The binder covers a compact surface of myb/SANT-like DNA-binding domain-containing protein 1 from Tephritidae: one face of a helix, the loop that follows it, and the start of the next helix. Small nonpolar side chains and exposed backbone form the middle of this patch, with charged and polar residues around it. The structures and effects described here come from prediction alone, and no binding has been measured.

Target sequence: MDAGKEKRKKRSQWHKEEVDLLLDLWEEKLPQLRGCKRNSHVYADMAVEMATRGFVFSANEIQVKIHNLTNKYRDEKKIVGPSGGTPSAWGHYNKVHQILGATSPLTWKQ

Starting minibinder, 78 residues: VNPNAPLEEMSPEERREALLIRIADAERKLRRTRRRAKAARGDRRAHRRLIREARDFIRILRFFRRALREAEREIAAQ

Backbone model:
């Protein structure tokens, strides 16, 4: 029964490989996302690049996912913290930290 | 075929097969998005967002269909 795979895609579900590629693209596009007043075309470009790997998402779905990853990172950072708390169990924490840590005011002071 | 493999790493025959599958998926998403846009006509923000999402899938389909023609040309050229 192959119906299960179609149902997963209907809910904008993100598989591990899809998130991995998204994170690489997010890091690559970060200067454009910060430098542009309007960044909707950046998300559209990311959607096309994801599509070259067979991952079909709209620009809106990508933007929503990045927002959710940002929120999860902020929550996980409270646990990990500058004081050396528990290492994060979230597999994407280190990569998202590379992306968002570089954008924070604390990163600028370095 | 590995769904995560870059199209450039596939043979032309593998690319054609993968692209047909991906086009069908994108067409299904476009159709769903258009249906949702029609149902959302009473909510201007949702309607406008869904129209923009439909344009995203059209852009992706344009890319896939161009790549499919390229793979078919490569197969014909042997």

The binder's second helix lays F57, I60, F63 and F64 against the patch, alongside the charged E53, D56 and R59. Its first helix contributes R22 and K29, and its N-terminal loop adds N4, P6 and L7. Target residues are always identified as such; all others belong to the binder. Each round modifies the baseline, the best design so far, and substitutions are carried forward only when they improve on it.

## Round 1: N4L+F57L

When N4L+F57L is put into the binder, predicted affinity falls sharply. In the baseline, N4 makes a backbone hydrogen bond with target R53 and touches target F55, while binder F57 lies across target V56, F57 and S58. Leucine has neither the amide nor the flat ring, but the variant cannot be placed reliably and the two effects cannot be separated.

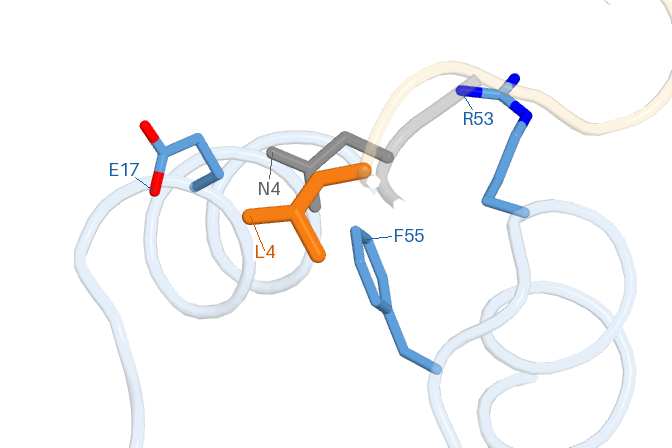
N4L is shown near target E17, R53 and F55, with the old side chain gray, the new one orange and target residues blue. Each close-up shows one of several predicted models, with close polar atoms joined by dashes; the text follows the consensus of the predictions, so the two can differ.

## Round 2: L7Y+R22Q+F64I

Once L7Y+R22Q+F64I is made, the binder is expected to grip more loosely than the baseline. Y7 still meets target T52 and Q22 still meets target G54, but the smaller I64 keeps target A51 while losing target V56. The N4 hydrogen bond and the contact of F63 with target T52 also disappear, suggesting a loss spread across the interface.

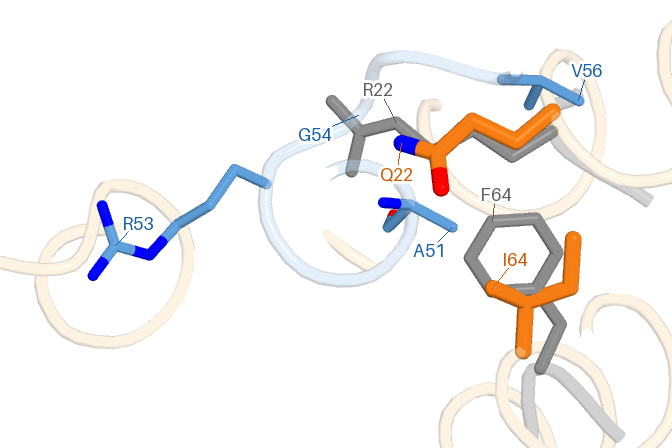
R22Q and F64I are shown with target A51, R53, G54 and V56.

## Round 3: F57M

Per the model, F57M probably lowers affinity greatly. A flexible chain replaces the ring that spans target V56, F57 and S58, and no dependable binding arrangement emerges. Because this substitution stands alone, it suggests that hydrophobicity is not enough here and that shape matters.

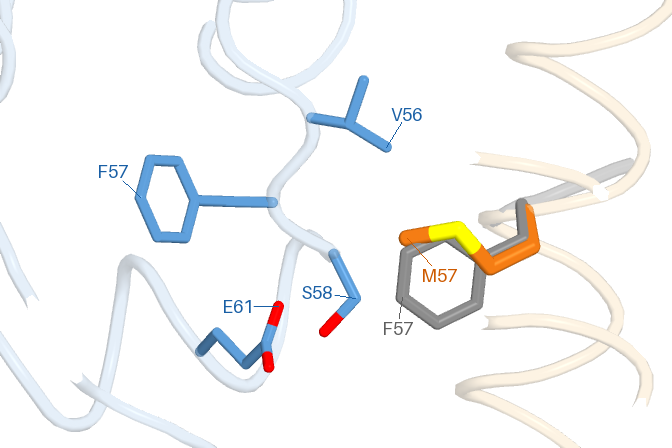
Binder F57M is shown with target V56, F57, S58 and E61.

## Round 4: R22A+F63D

With R22A+F63D in the binder, predicted affinity drops steeply. Alanine removes most of the side chain resting on target G54, and aspartate puts a charge where a ring covers target T52. Either could be costly, although the variant's own contacts are uncertain.

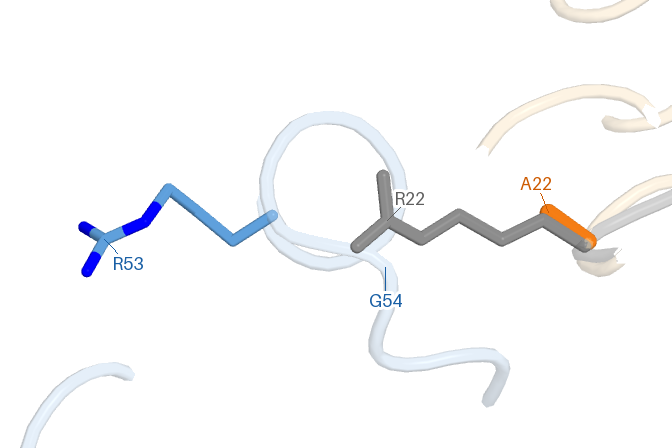
R22A is overlaid on the baseline pose beside target R53 and G54.

## Round 5: A5Q

Once A5Q is made, the modelled grip is looser than the baseline's. A5, in the loop, only grazes target T52 and R53, and the variant has no reliable placement. The contacts do not explain this loss.

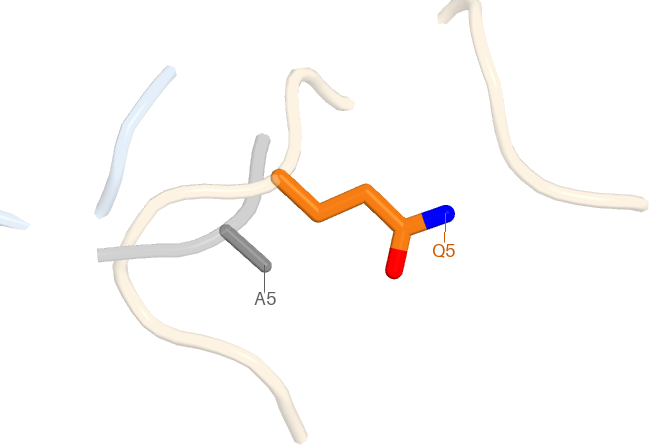
A5Q is shown with no target residue close enough to draw.

## Round 6: A5V+I60L+F63P

Per the model, A5V+I60L+F63P probably lowers affinity. In the baseline A5 is peripheral, whereas I60 rests on target A51 and F63 on target T52. The new contacts are unresolved. Proline may distort the second helix, but its effect is not isolated.

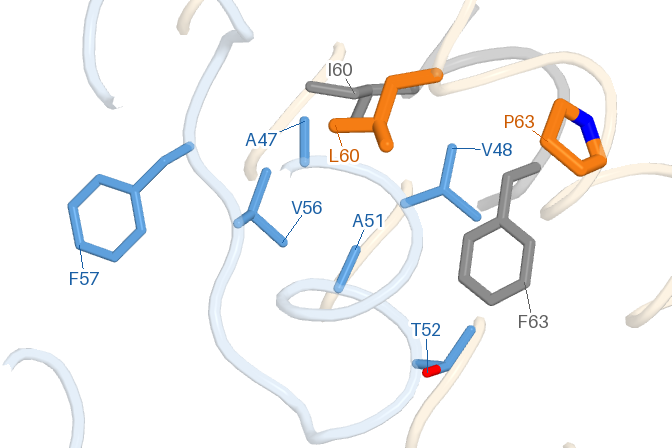
I60L and F63P are shown with target A47, V48, A51 and T52.

## Round 7: R32E

When R32E is introduced, predicted affinity holds. R32, on the first helix, brushes target K10, whereas glutamate finds no lasting partner, and the N4 hydrogen bond to target R53 lapses. Neither interaction appears decisive, and the baseline stays unchanged.

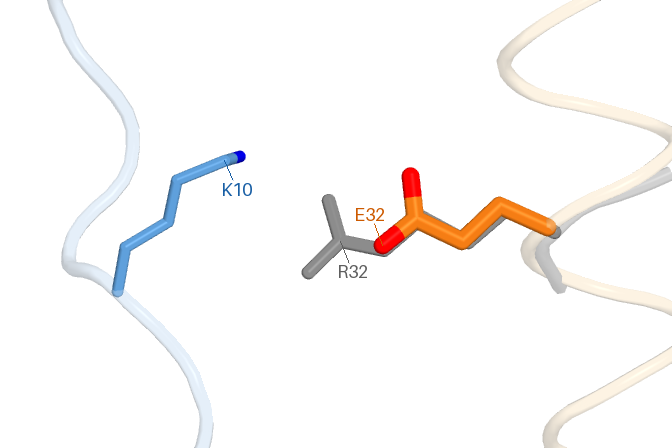
R32E is shown with target K10.

## Round 8: R22I+F57H

Once R22I+F57H is made, the binder is expected to hold the target far more loosely. Isoleucine shortens the side chain beside target G54, and histidine offers target V56, F57 and S58 a smaller, more polar ring. The complex is poorly defined, but round 3 makes position 57 a plausible cause.

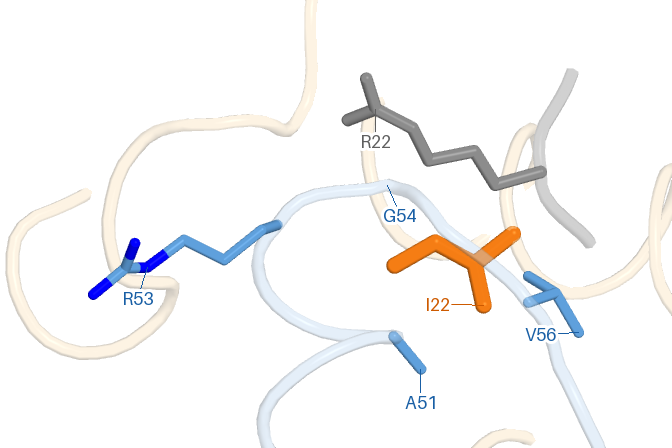
R22I is shown with target A51, R53, G54 and V56.

## Round 9: D25N+D56S

Per the model, D25N+D56S probably boosts affinity. N25, on the first helix, skims target V56 just as aspartate does. S56 keeps the contact with target S58 and the hydrogen bond to the backbone of target A59, though it no longer presses against that alanine. Removing two negative charges may make this face cheaper to bury, but neither substitution can be credited alone. Both enter the baseline.

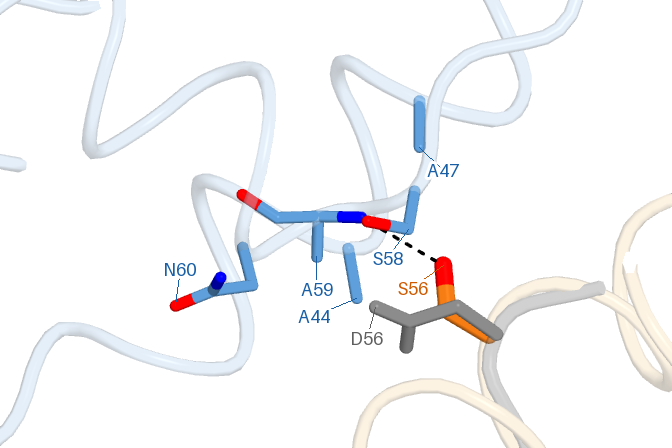
D56S is shown with target S58, A59 and N60.

## Round 10: K29L+R59I+I60Y

When K29L+R59I+I60Y is put in, computed affinity falls sharply. The nonpolar replacements cannot reproduce the hydrogen bond from K29 to the backbone of target V56 or the salt bridge from R59 to target D45. Tyrosine may also crowd target A47 and A51, where I60 fits. Without a trustworthy complex, these explanations remain inferences.

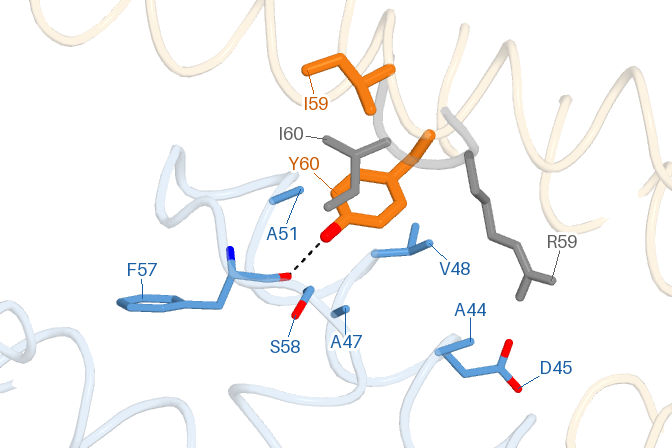
I60Y and R59I are shown with target D45, A47, V48 and A51.

## Round 11: F64K

Once F64K is made, the predicted grip is much looser than the baseline's. F64 covers target A51 and V56, and the lysine variant finds no convincing position. Trading a ring for a charge against these nonpolar residues is the likely penalty.

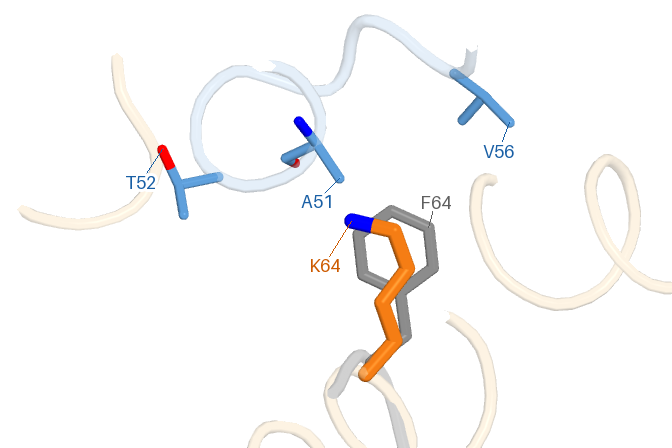
F64K is overlaid on the baseline pose near target A51, T52 and V56.

## Round 12: N4D+F63Y

According to the model, N4D+F63Y probably reduces affinity. D4 still touches target F55 and Y63 still touches target T52, so the contacts do not account for the decline. Both substitutions add polarity without gaining a bond to the target, which may be unfavorable.

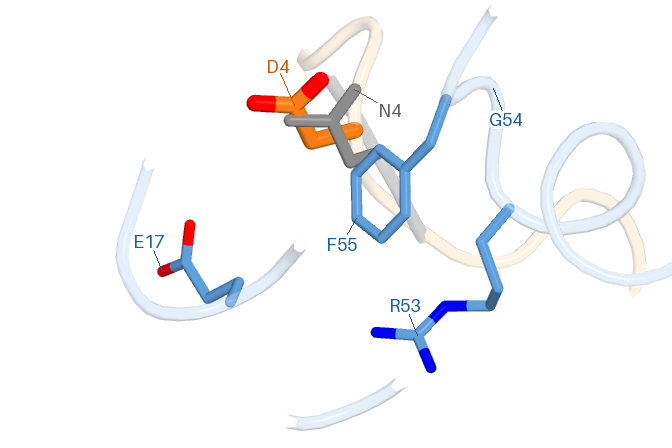
N4D is shown with target E17, R53, G54 and F55.

## Round 13: N4E+F57Y+I60L

With N4E+F57Y+I60L in place, predicted affinity falls far below the baseline's. The substitutions add a charge near target F55, a hydroxyl to the ring over target V56, F57 and S58, and different branching against target A47 and A51. The resulting geometry is uncertain, and no single cause can be assigned.

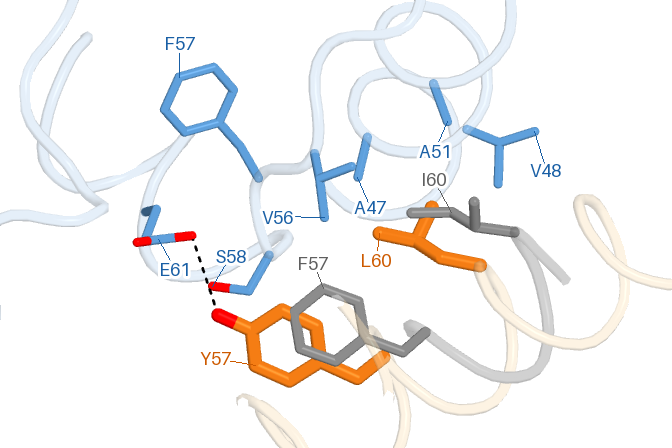
Binder I60L and F57Y are shown with target A47, A51, V56, F57 and S58.

## Round 14: L7I

Once L7I is made, the binder is expected to grip about as tightly as the baseline. Both isomers make only glancing contact with target T52, so their branching seems to matter little. L7 is retained.

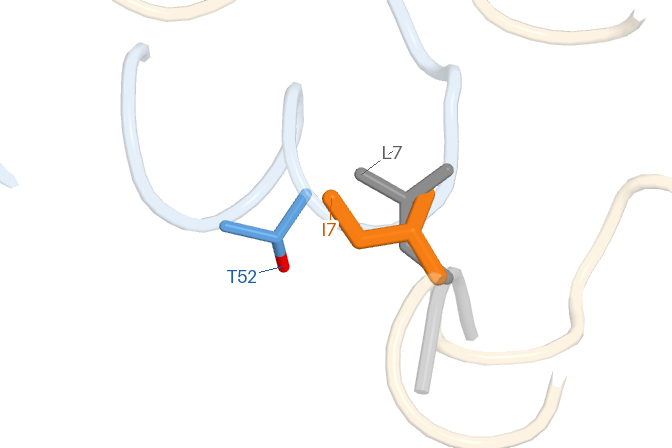
L7I is shown with target T52.

## Round 15: R49L+E53R+F57Y

Per the model, R49L+E53R+F57Y probably lowers affinity greatly. On the second helix, L49 loses a faint contact with target N60, while R53 stays against target S58 and hydrogen-bonds to target N60. Y57 keeps the ring's contacts and adds a hydrogen bond to target E61. These contacts do not explain the loss, a reminder that new hydrogen bonds need not repay the cost of taking polar groups out of water.

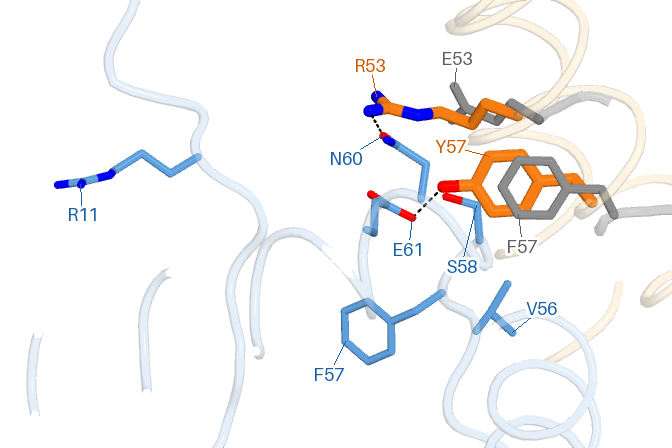
Binder F57Y and E53R are shown with target V56, F57, S58, N60 and E61.

## Round 16: F64Y

When F64Y is put into the binder, predicted affinity rises markedly. The ring still covers target A51 and V56, and tyrosine adds a hydrogen bond to the backbone of target A51. K29 also settles against target V56. Unlike lysine in round 11, tyrosine appears to preserve the nonpolar fit while bringing its polar tip to a partner. F64Y joins the baseline.

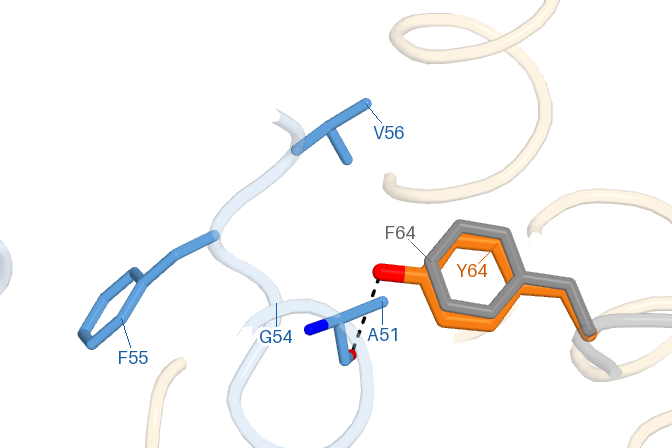
F64Y is shown with target A51, G54, F55 and V56.

## Round 17: R36M+E53R+Y64F

Once R36M+E53R+Y64F is made, the modelled grip is far looser. M36, on the first helix, gives up a marginal contact with target K10. R53 stays on target S58 but lacks the hydrogen bond of E53 to target N60, and F64 forfeits the bond to target A51. Given round 16, the reversion probably explains at least part of the loss.

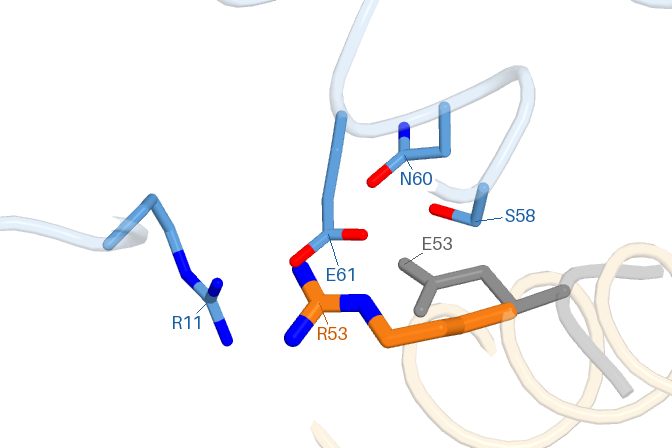
E53R is shown with target R11, S58, N60 and E61.

## Round 18: E13Q+R22Y+I23R

Per the model, E13Q+R22Y+I23R probably raises affinity. All three lie on the first helix, where positions 13 and 23 have no persistent target contact before or after. Y22 keeps the contacts with target R53 and G54 but loses arginine's hydrogen bond to the backbone of target T52, while L7 now rests against that threonine. The ring may suit the exposed surface at the glycine, though indirect effects of the other substitutions are also possible. All three are carried forward.

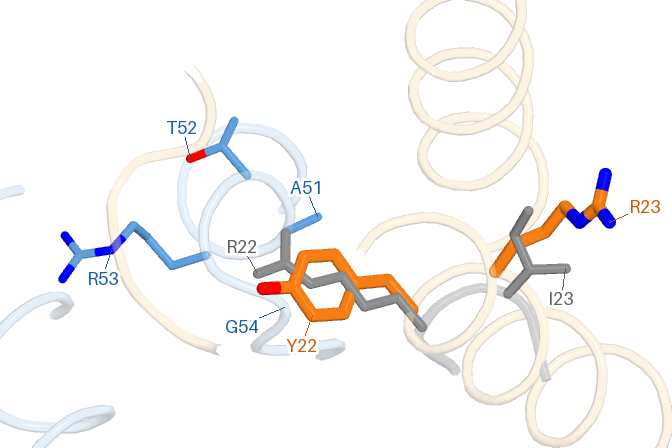
R22Y and I23R are shown with target A51, T52, R53 and G54.

## Round 19: Y22F+K29A+E53F

When Y22F+K29A+E53F is introduced, predicted affinity drops steeply. The ring beside target R53 and G54 loses its hydroxyl, and the side chains that hydrogen-bond to the backbone of target V56 and to target N60 are replaced. Losing those bonds is a plausible cause, but the variant cannot be positioned with confidence.

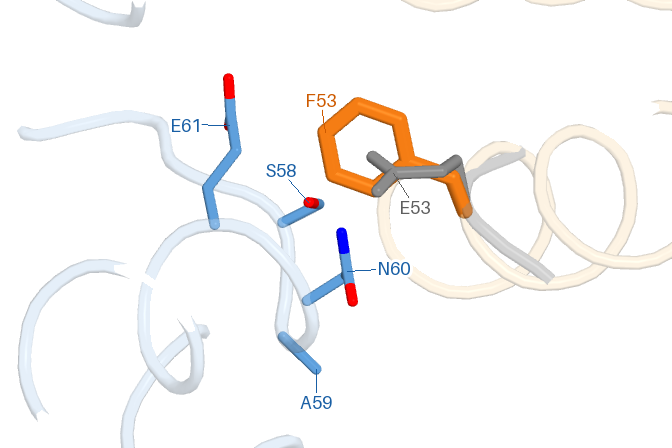
E53F is overlaid on the baseline pose near target S58, A59, N60 and E61.

## What the predictions favor

The best design is that of round 18, which carries E13Q+R22Y+I23R+D25N+D56S+F64Y. It is predicted to bind far better than the starting design, through a confidently modelled interface.

Final sequence: VNPNAPLEEMSPQERREALLIYRANAERKLRRTRRRAKAARGDRRAHRRLIREARSFIRILRFYRRALREAEREIAAQ

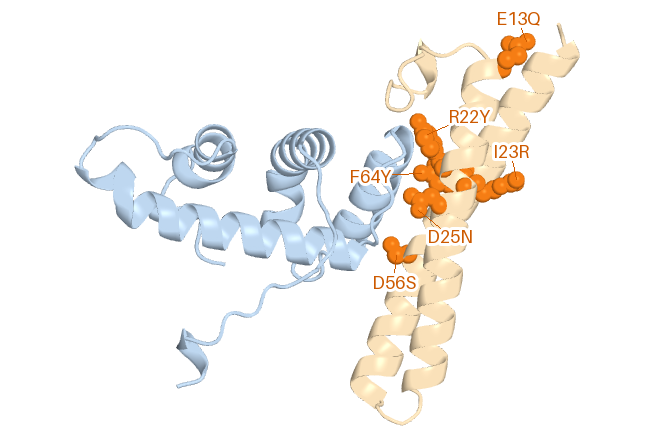
The final complex is shown with the target pale blue, the binder pale orange and the side chains that differ from the start as orange spheres.

The predictions favor a largely nonpolar helical face: phenylalanine at 57 over target V56, F57 and S58, isoleucine at 60 against target A47 and A51, phenylalanine at 63 on target V48 and T52, and tyrosine at 64 bonding to the backbone of target A51. Single substitutions support the choices at 57 and 64, whereas the evidence at 60 and 63 comes only from combinations.

Around this core, the favored design pairs K29 with the backbone of target V56, E53 with target N60, a small neutral S56 with the backbone of target A59, and R59 with target D45. Y22 and the binder's N-terminal loop cover the target from T52 to F55. These preferences, like the neutral amide at 25, rest on contacts and grouped substitutions.

The predictions argue against replacing binder F57, even with similar residues, against lysine at 64, and against glutamine at 5. More tentatively, they disfavor polar residues or proline at 63, arginine at 53, and nonpolar replacements for the bonding residues at the rim.